# Edits to a nanobody against a Paenibacillus larvae toxin-like protein

Target, toxin-like protein from Paenibacillus larvae: MKKFLKSICITMTLAVALSTTALASEAGPNLKATYENSEIERQQSSVEFGQIANTEGGISARSYETMATGESLIYKTPAVTPTLIGTGSTTPKNWKYSTTAQNGLFLFNGGWVGKAIGQKGLGTPGKSSSASSIIYTPGIWRSITNHSVAYSFRIFYAESAKNL

Starting nanobody, numbered sequentially along the chain: QVQLQESGGGLVQPGGSLRLSCAASGSVSDIVEMGWYRQAPGKQRELVAAIVEGIGTLYADSVKGRFTISRDNAKNTVYLQMNSLKPEDTAVYYCTAFLRSSTKFYWGQGTQVTVSS

Predicted complex (target, then binder):
């Protein structure tokens, strides 16, 4: 499992792995807390993440806002021999924010096994998208997207997922 | 909801060309995929070409190198340039869109393409 996940993660997150390792500890616990609740499955397909102070009303009006929404979709094309498509996107709440998205398709076999990985999408700044596809075979499938959002020396990470 | 308006079908000789157009209106910002599917008499519907957010273009093997899909985002219109047409390309061609929020495919009424040998 660990070798298997490392092989998939290296392929899927080669450019993101350094950012994830270095900055995940600085992003704090929000990422894990998002995925541990019973509502995570609804939030897993669409998650809000990142934290930034809202100072537009001056320092006395300071509040904190999320920075981006990450989404994952999965569907079969409506054909006799379907293509399974996974898509992911990271939509910033402000045009100044940079984002990434990288999607993969996973088949359950005693654990989630990566079967396809999309190219990493970049928004520097702006929205990012990534998608992956494979000829559909029967099984339990999941689309998983790794997301990031960055501004002003801060970077935050999230994962979204949706079962077929 | 989206509405899809196809145009550009017709009769053409083998080796000829046609260009199909499909304009989308309605919830167009919600579109994840736009593309073309076809169904010949007595056959099942098949993918021809699609543009998918995050991938780019997908093509059926039977049309690669002959067909080109493109999109004008300002007009929310996709085009299918069909070159080197063969009798086996004869079918009704349907424009489709897959919407994020409904997770459904929406279909045009179809346009007939006939390649007579």
């Amino acid at each position: 499992m660990k070798k298997f996940l490392k092989s998939i993660c290296i392929t899927m997150t080669l450019a993101v792995a350094l950012s994830t390792t270095a900055l995940a500890s600085e992003a704090g616990p929000n990422l894990k807390a998002t995925y541990e609740n019973s509502e995570i499955e609804r939030q897993q397909s669409s998650v809000e993440f990142g934290q930034i102070a809202n100072t537009e009303g001056g320092i006395s009006a300071r509040s904190y806002e999320t920075m981006a929404t990450g989404e994952s979709l999965i569907y079969k094309t409506p054909a006799v021999t379907p293509t399974l498509i996974g898509t992911g996107s990271t939509t910033p709440k402000n045009w100044k924010y940079s984002t990434t998205a990288q999607n993969g398709l996973f088949l359950f076999n005693g654990g989630w096994v990566g079967k396809a990985i999309g190219q990493k999408g970049l928004g520097t700044p702006g929205k990012s998208s990534s998608a992956s596809s494979i000829i559909y075979t029967p099984g339990i499938w999941r689309s998983i997207t790794n997301h990031s959002v960055a501004y002003s020396f801060r970077i935050f990470y999230a994962e979204s997922a949706k079962n077929l | 909801q989206v509405q899809l308006q196809e145009s550009g079908g017709g009769l053409v000789q083998p080796g000829g060309s046609l260009r199909l157009s499909c304009a989308a209106s309605g919830s167009v910002s919600d579109i994840v995929e736009m593309g073309w599917y076809r169904q010949a008499p007595g056959k099942q519907r098949e993918l021809v070409a699609a543009i998918v957010e995050g991938i780019g273009t997908l093509y059926a093997d039977s049309v690669k190198g002959r067909f080109t899909i493109s999109r004008d985002n300002a007009k929310n219109t996709v085009y299918l340039q069909m070159n080197s047409l063969k009798p086996e390309d004869t079918a009704v061609y349907y424009c489709t869109a897959f919407l994020r929020s409904s997770t459904k495919f929406y279909w045009g009424q179809g346009t007939q393409v006939t390649v007579s040998s």

All structures and binding outcomes here are computed, not measured.

## Step 1: L58V/T103M

Binder L58 (CDR2) grazes target I85 and S133, and binder T103 (CDR3) grazes target K162. In a word, the prediction for L58V/T103M is better, and this variant becomes the baseline. V58 makes no lasting contact, while M103 brushes target L73, I74, Y75 and K162. Methionine's longer, nonpolar reach may help, although neither edit is isolated.

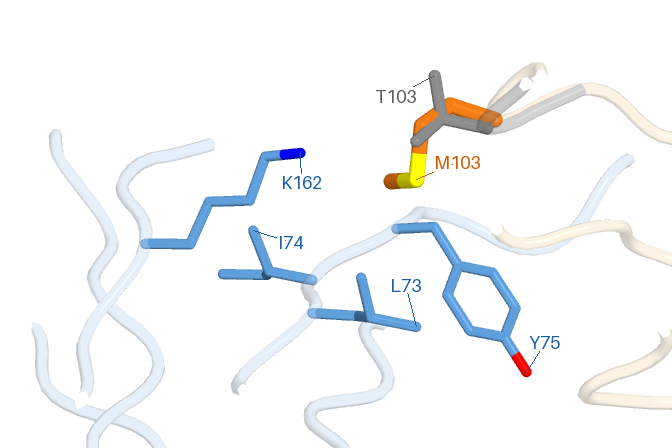
T103M beside target L73, I74, Y75 and K162, with the old side chain gray, the new one orange and target residues blue. In every panel, a dashed line is a polar contact in that particular model; the text goes by what most predictions agree on, which may be fewer bonds.

## Step 2: E53S/R100K

Binder E53 (CDR2) and R100 (CDR3) form salt bridges with target K127 and E71, respectively, and R100 also rests against target L73. With E53S/R100K, the binder is predicted to bind far more loosely, so the baseline stays. No reliable placement emerges. Serine cannot form a salt bridge, and lysine may poorly imitate arginine's broad tip.

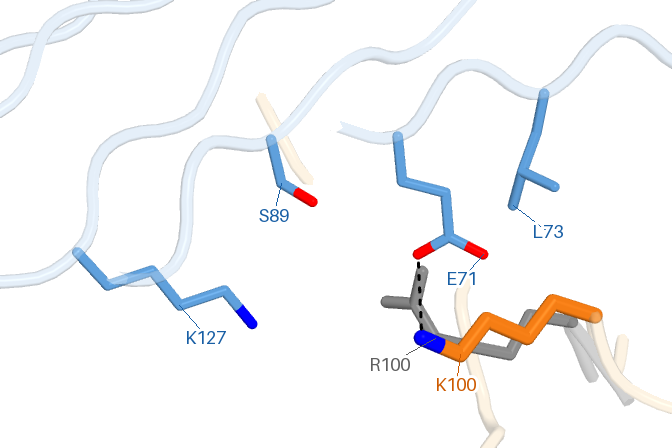
R100K near target E71, L73 and K127.

## Step 3: G54E/I55V

In CDR2, binder G54 shares a backbone hydrogen bond with target A131, which binder I55 also touches. After G54E/I55V, the binder shows a large loss in predicted affinity, and the pair is dropped. The nanobody moves, leaving both new residues skimming target S129, and binder E53 loses its salt bridge. Disruption of the loop's backbone pairing may be costly in this setting.

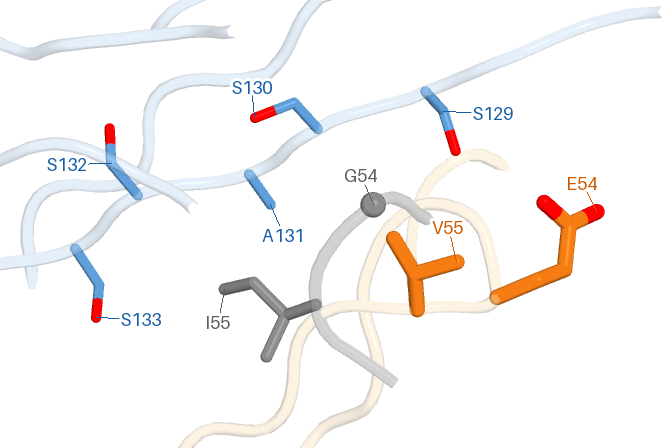
G54E/I55V along target S129 to S133.

## Step 4: E53L/I55N

Binder E53 pairs with target K127, and binder I55 lies against target A131. Modelled binding by E53L/I55N trails the baseline by far, and neither edit is kept. The binder's position is unresolved, but losing a charge pair and a hydrophobic contact together could explain the result.

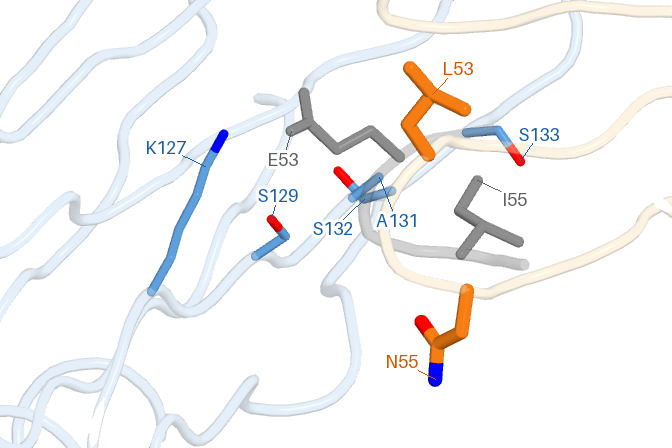
E53L/I55N laid onto the baseline pose, near target K127, S129 and A131.

## Step 5: E33M/G54R

Binder E33 (CDR1) leans on and hydrogen-bonds to target Y75, while binder G54 bonds to the backbone of target A131. Predicted affinity after E33M/G54R stands far below the baseline, which is retained. No dependable complex emerges. Methionine lacks glutamate's strong hydrogen-bond acceptors, and arginine may crowd the target strand.

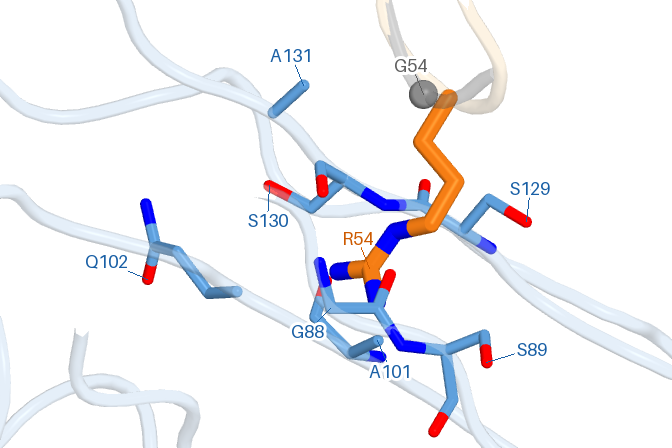
G54R laid onto the baseline pose, near target S129, S130 and A131.

## Step 6: E53Q/R100Y

Binder E53 and R100 hold salt bridges to target K127 and E71. In short, the prediction for E53Q/R100Y is far worse, and the baseline stands. The variant cannot be placed with confidence, plausibly because neutral side chains forfeit both charge pairs.

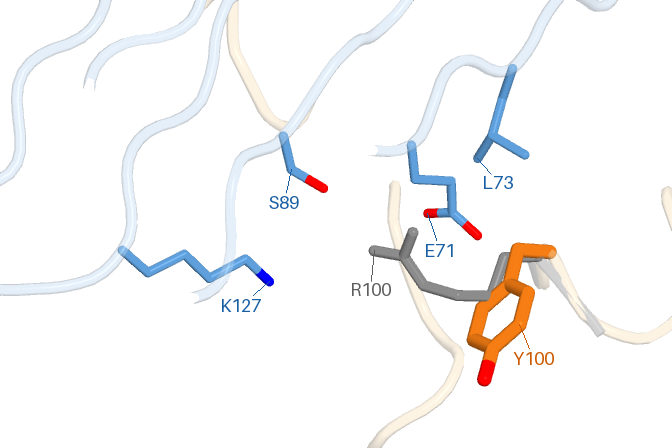
R100Y laid onto the baseline pose, near target E71, L73 and K127.

## Step 7: F98V/F105K

In CDR3, binder F98 and F105 both press against target Y75, and F105 also covers target T77 and P78. Once F98V/F105K is introduced, the binder is expected to bind much more weakly, and the edits are discarded. Its orientation is uncertain. Removing both rings probably dismantles the hydrophobic cluster around target Y75.

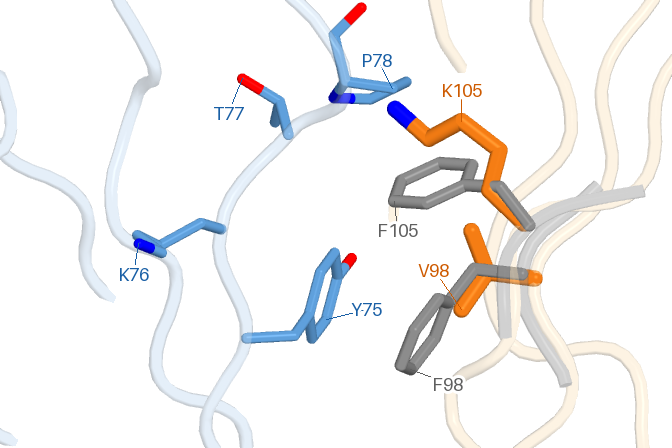
F98V/F105K laid onto the baseline pose, beside target Y75 to P78.

## Step 8: G56S/F105Y

Binder G56 (CDR2) has no consistent partner, whereas binder F105 covers target Y75, T77 and P78. After G56S/F105Y, the binder shows a gain in predicted affinity and becomes the new baseline. Y105 keeps the ring's contacts, and S56 meets target A131. As the nanobody resettles, its V52 reaches target I85 and A131, and its I55 leaves A131. The reseated CDR2, the tyrosine hydroxyl or both could account for the gain.

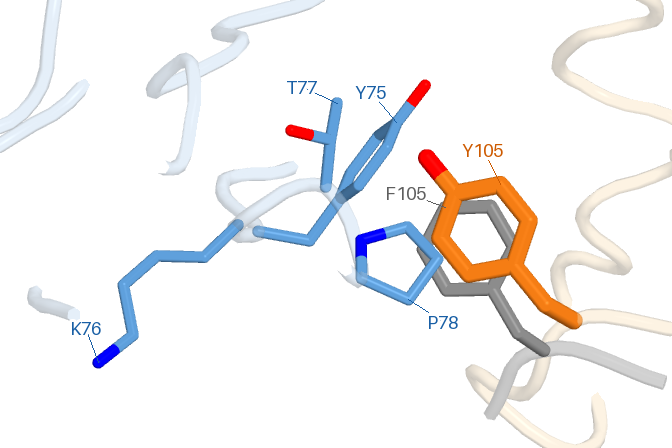
F105Y beside target Y75 to P78.

## Step 9: G54D/I55V

Binder G54 now lacks a stable contact, and binder I55 sits against target S129. Computed binding by G54D/I55V surpasses the baseline, and both edits are carried forward. V55 touches target S129 and S130, while D54 finds no regular partner. The contrast with step 3 may arise because the reseated loop no longer relies on the glycine's backbone bond, or because aspartate is shorter than glutamate.

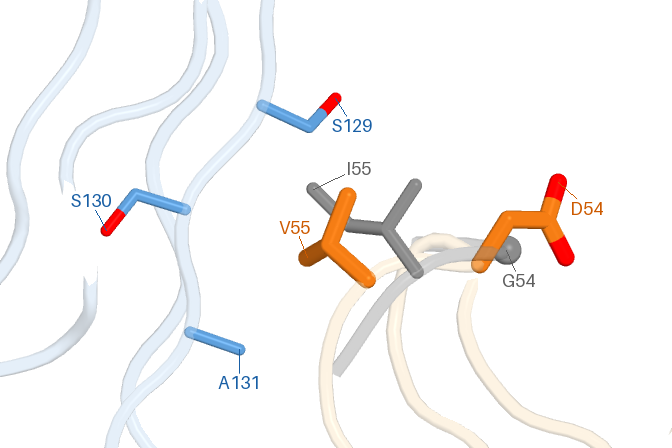
G54D/I55V beside target S129, S130 and A131.

## Step 10: V52T/V55M

Binder V52 nestles against target I85 and A131, and binder V55 against target S129 and S130. Expected affinity after V52T/V55M falls far below the baseline, so both valines stay. No convincing binding mode appears. Threonine may bring unwelcome polarity to a nonpolar patch, and methionine may be too long for its site.

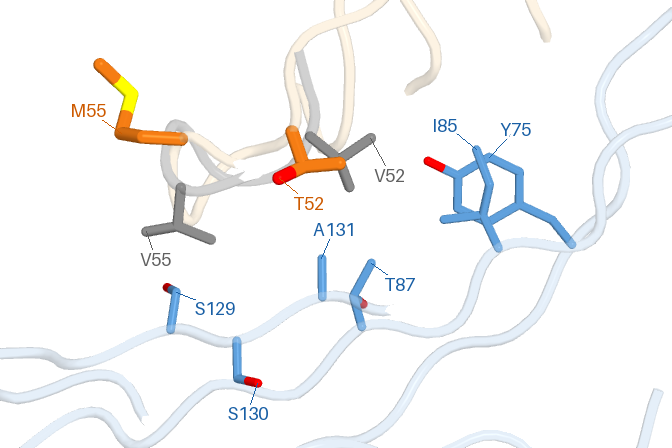
V52T/V55M laid onto the baseline pose, near target I85 and S129 to A131.

## Step 11: E53L/Y105H

Binder E53 now lies against target T87 and S129, and binder Y105 against target Y75, T77 and P78. Put briefly, E53L/Y105H is predicted to be far worse, and it is set aside. The binder is displaced, with L53 on target A131 and H105 sliding from target Y75 toward A79. Binder E33 also loses its hydrogen bond to target Y75, suggesting that a disturbed grip on this tyrosine contributes.

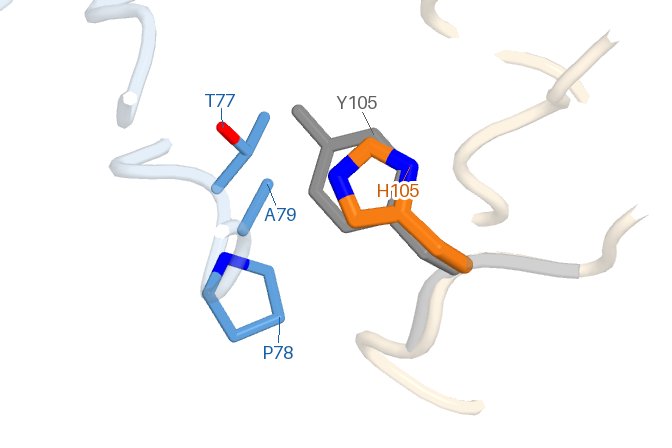
Y105H near target T77, P78 and A79, with the old binder laid onto the new pose.

## Step 12: F98L/M103T

Binder F98 abuts target Y75, and binder M103 lightly contacts target L73 to Y75 and K162. With F98L/M103T in place, the binder is modelled to bind more loosely, leaving the baseline unchanged. L98 still meets target Y75, but T103 makes no persistent contact. Losing the aromatic face, methionine's reach or both may be responsible.

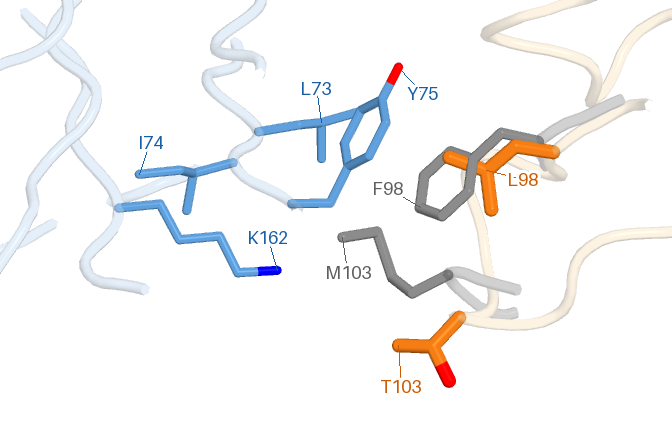
F98L/M103T beside target L73, I74, Y75 and K162.

## Step 13: E53R/Y105F

Binder E53 contacts target T87 and S129, while binder Y105 spans target Y75, T77 and P78. After E53R/Y105F, the binder shows a loss in computed affinity, and the baseline holds. Both positions keep their partners, and R53 adds a salt bridge to target E71 and a hydrogen bond to target T87. Repulsion from nearby target K127, or the missing tyrosine hydroxyl, may outweigh these additions.

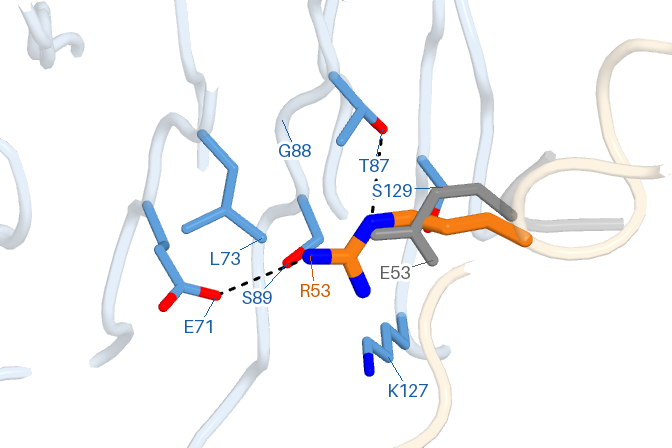
E53R among target E71, T87, K127 and S129.

## Step 14: V52G/S56F

Binder V52 rests on target I85 and A131, and binder S56 now only grazes A131. Predicted binding by V52G/S56F lags far behind the baseline, and the pair is rejected. The complex is poorly defined. Glycine probably leaves a hydrophobic gap, while phenylalanine may not fit beside the strand.

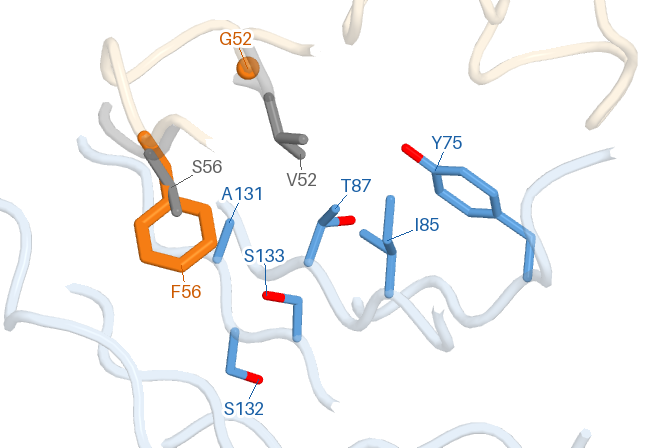
V52G/S56F laid onto the baseline pose, near target I85 and A131 to S133.

## Step 15: F98N/Y105G

Binder F98 and Y105 both meet target Y75, with Y105 extending over target T77 and P78. Modelled affinity after F98N/Y105G stands far below the baseline, which is kept. No trustworthy arrangement is found. As in step 7, the likely cause is the loss of both rings.

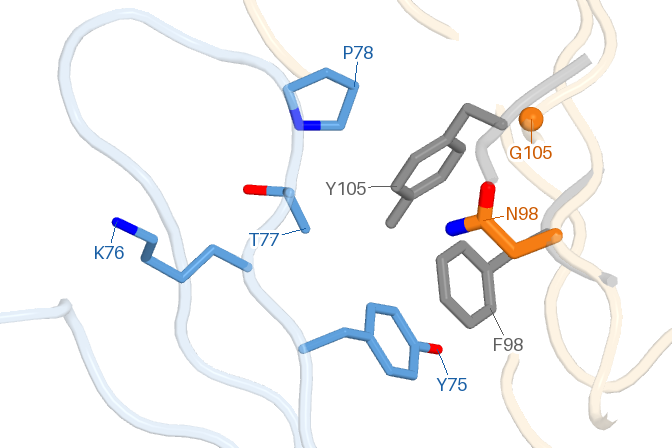
F98N/Y105G laid onto the baseline pose, beside target Y75 to P78.

## The combined edits: G54D/I55V/G56S/L58V/T103M/F105Y

The best design carries the edits from steps 1, 8 and 9. Its interface is confidently modelled, and it is predicted to bind far better than the starting nanobody.

Final sequence: QVQLQESGGGLVQPGGSLRLSCAASGSVSDIVEMGWYRQAPGKQRELVAAIVEDVSTVYADSVKGRFTISRDNAKNTVYLQMNSLKPEDTAVYYCTAFLRSSMKYYWGQGTQVTVSS

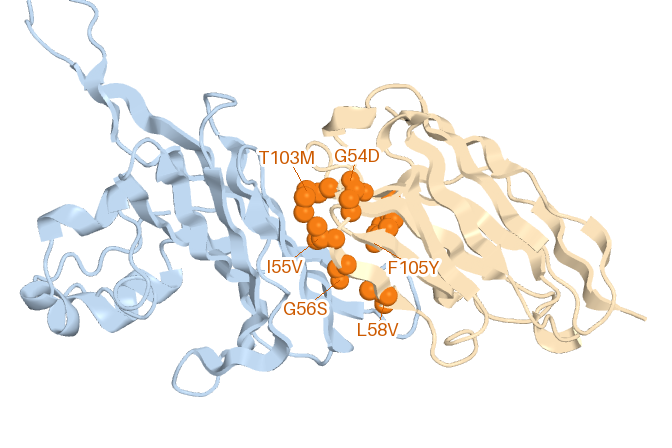
The final complex, with the target pale blue, the binder pale orange and side chains that differ from the start as orange spheres.

The predictions favor a binder that surrounds target Y75 with a hydrogen-bonding E33 and aromatic rings at 98 and 105, best seen with phenylalanine and tyrosine, respectively. On one side, binder framework residues Y37, W107 and Q44 cover the target loop at P78 and V80. On the other, binder V32 and R100 meet target L73, and R100 pairs with target E71.

In the binder's CDR2, they favor compact side chains: valine at 52 against target I85 and A131, valine at 55 against target S129 and S130, and serine at 56. Glutamate is preferred at 53, where every replacement accompanies a predicted loss. An acidic residue at 54 with valine at 55 fares well only as aspartate in the reseated loop.

The changes to avoid are stripping the CDR3 rings, replacing E53 and R100 together, placing more positive charge near target K127, and adding bulk at binder positions 54 to 56. Because all edits come in pairs, each single-position preference remains an inference.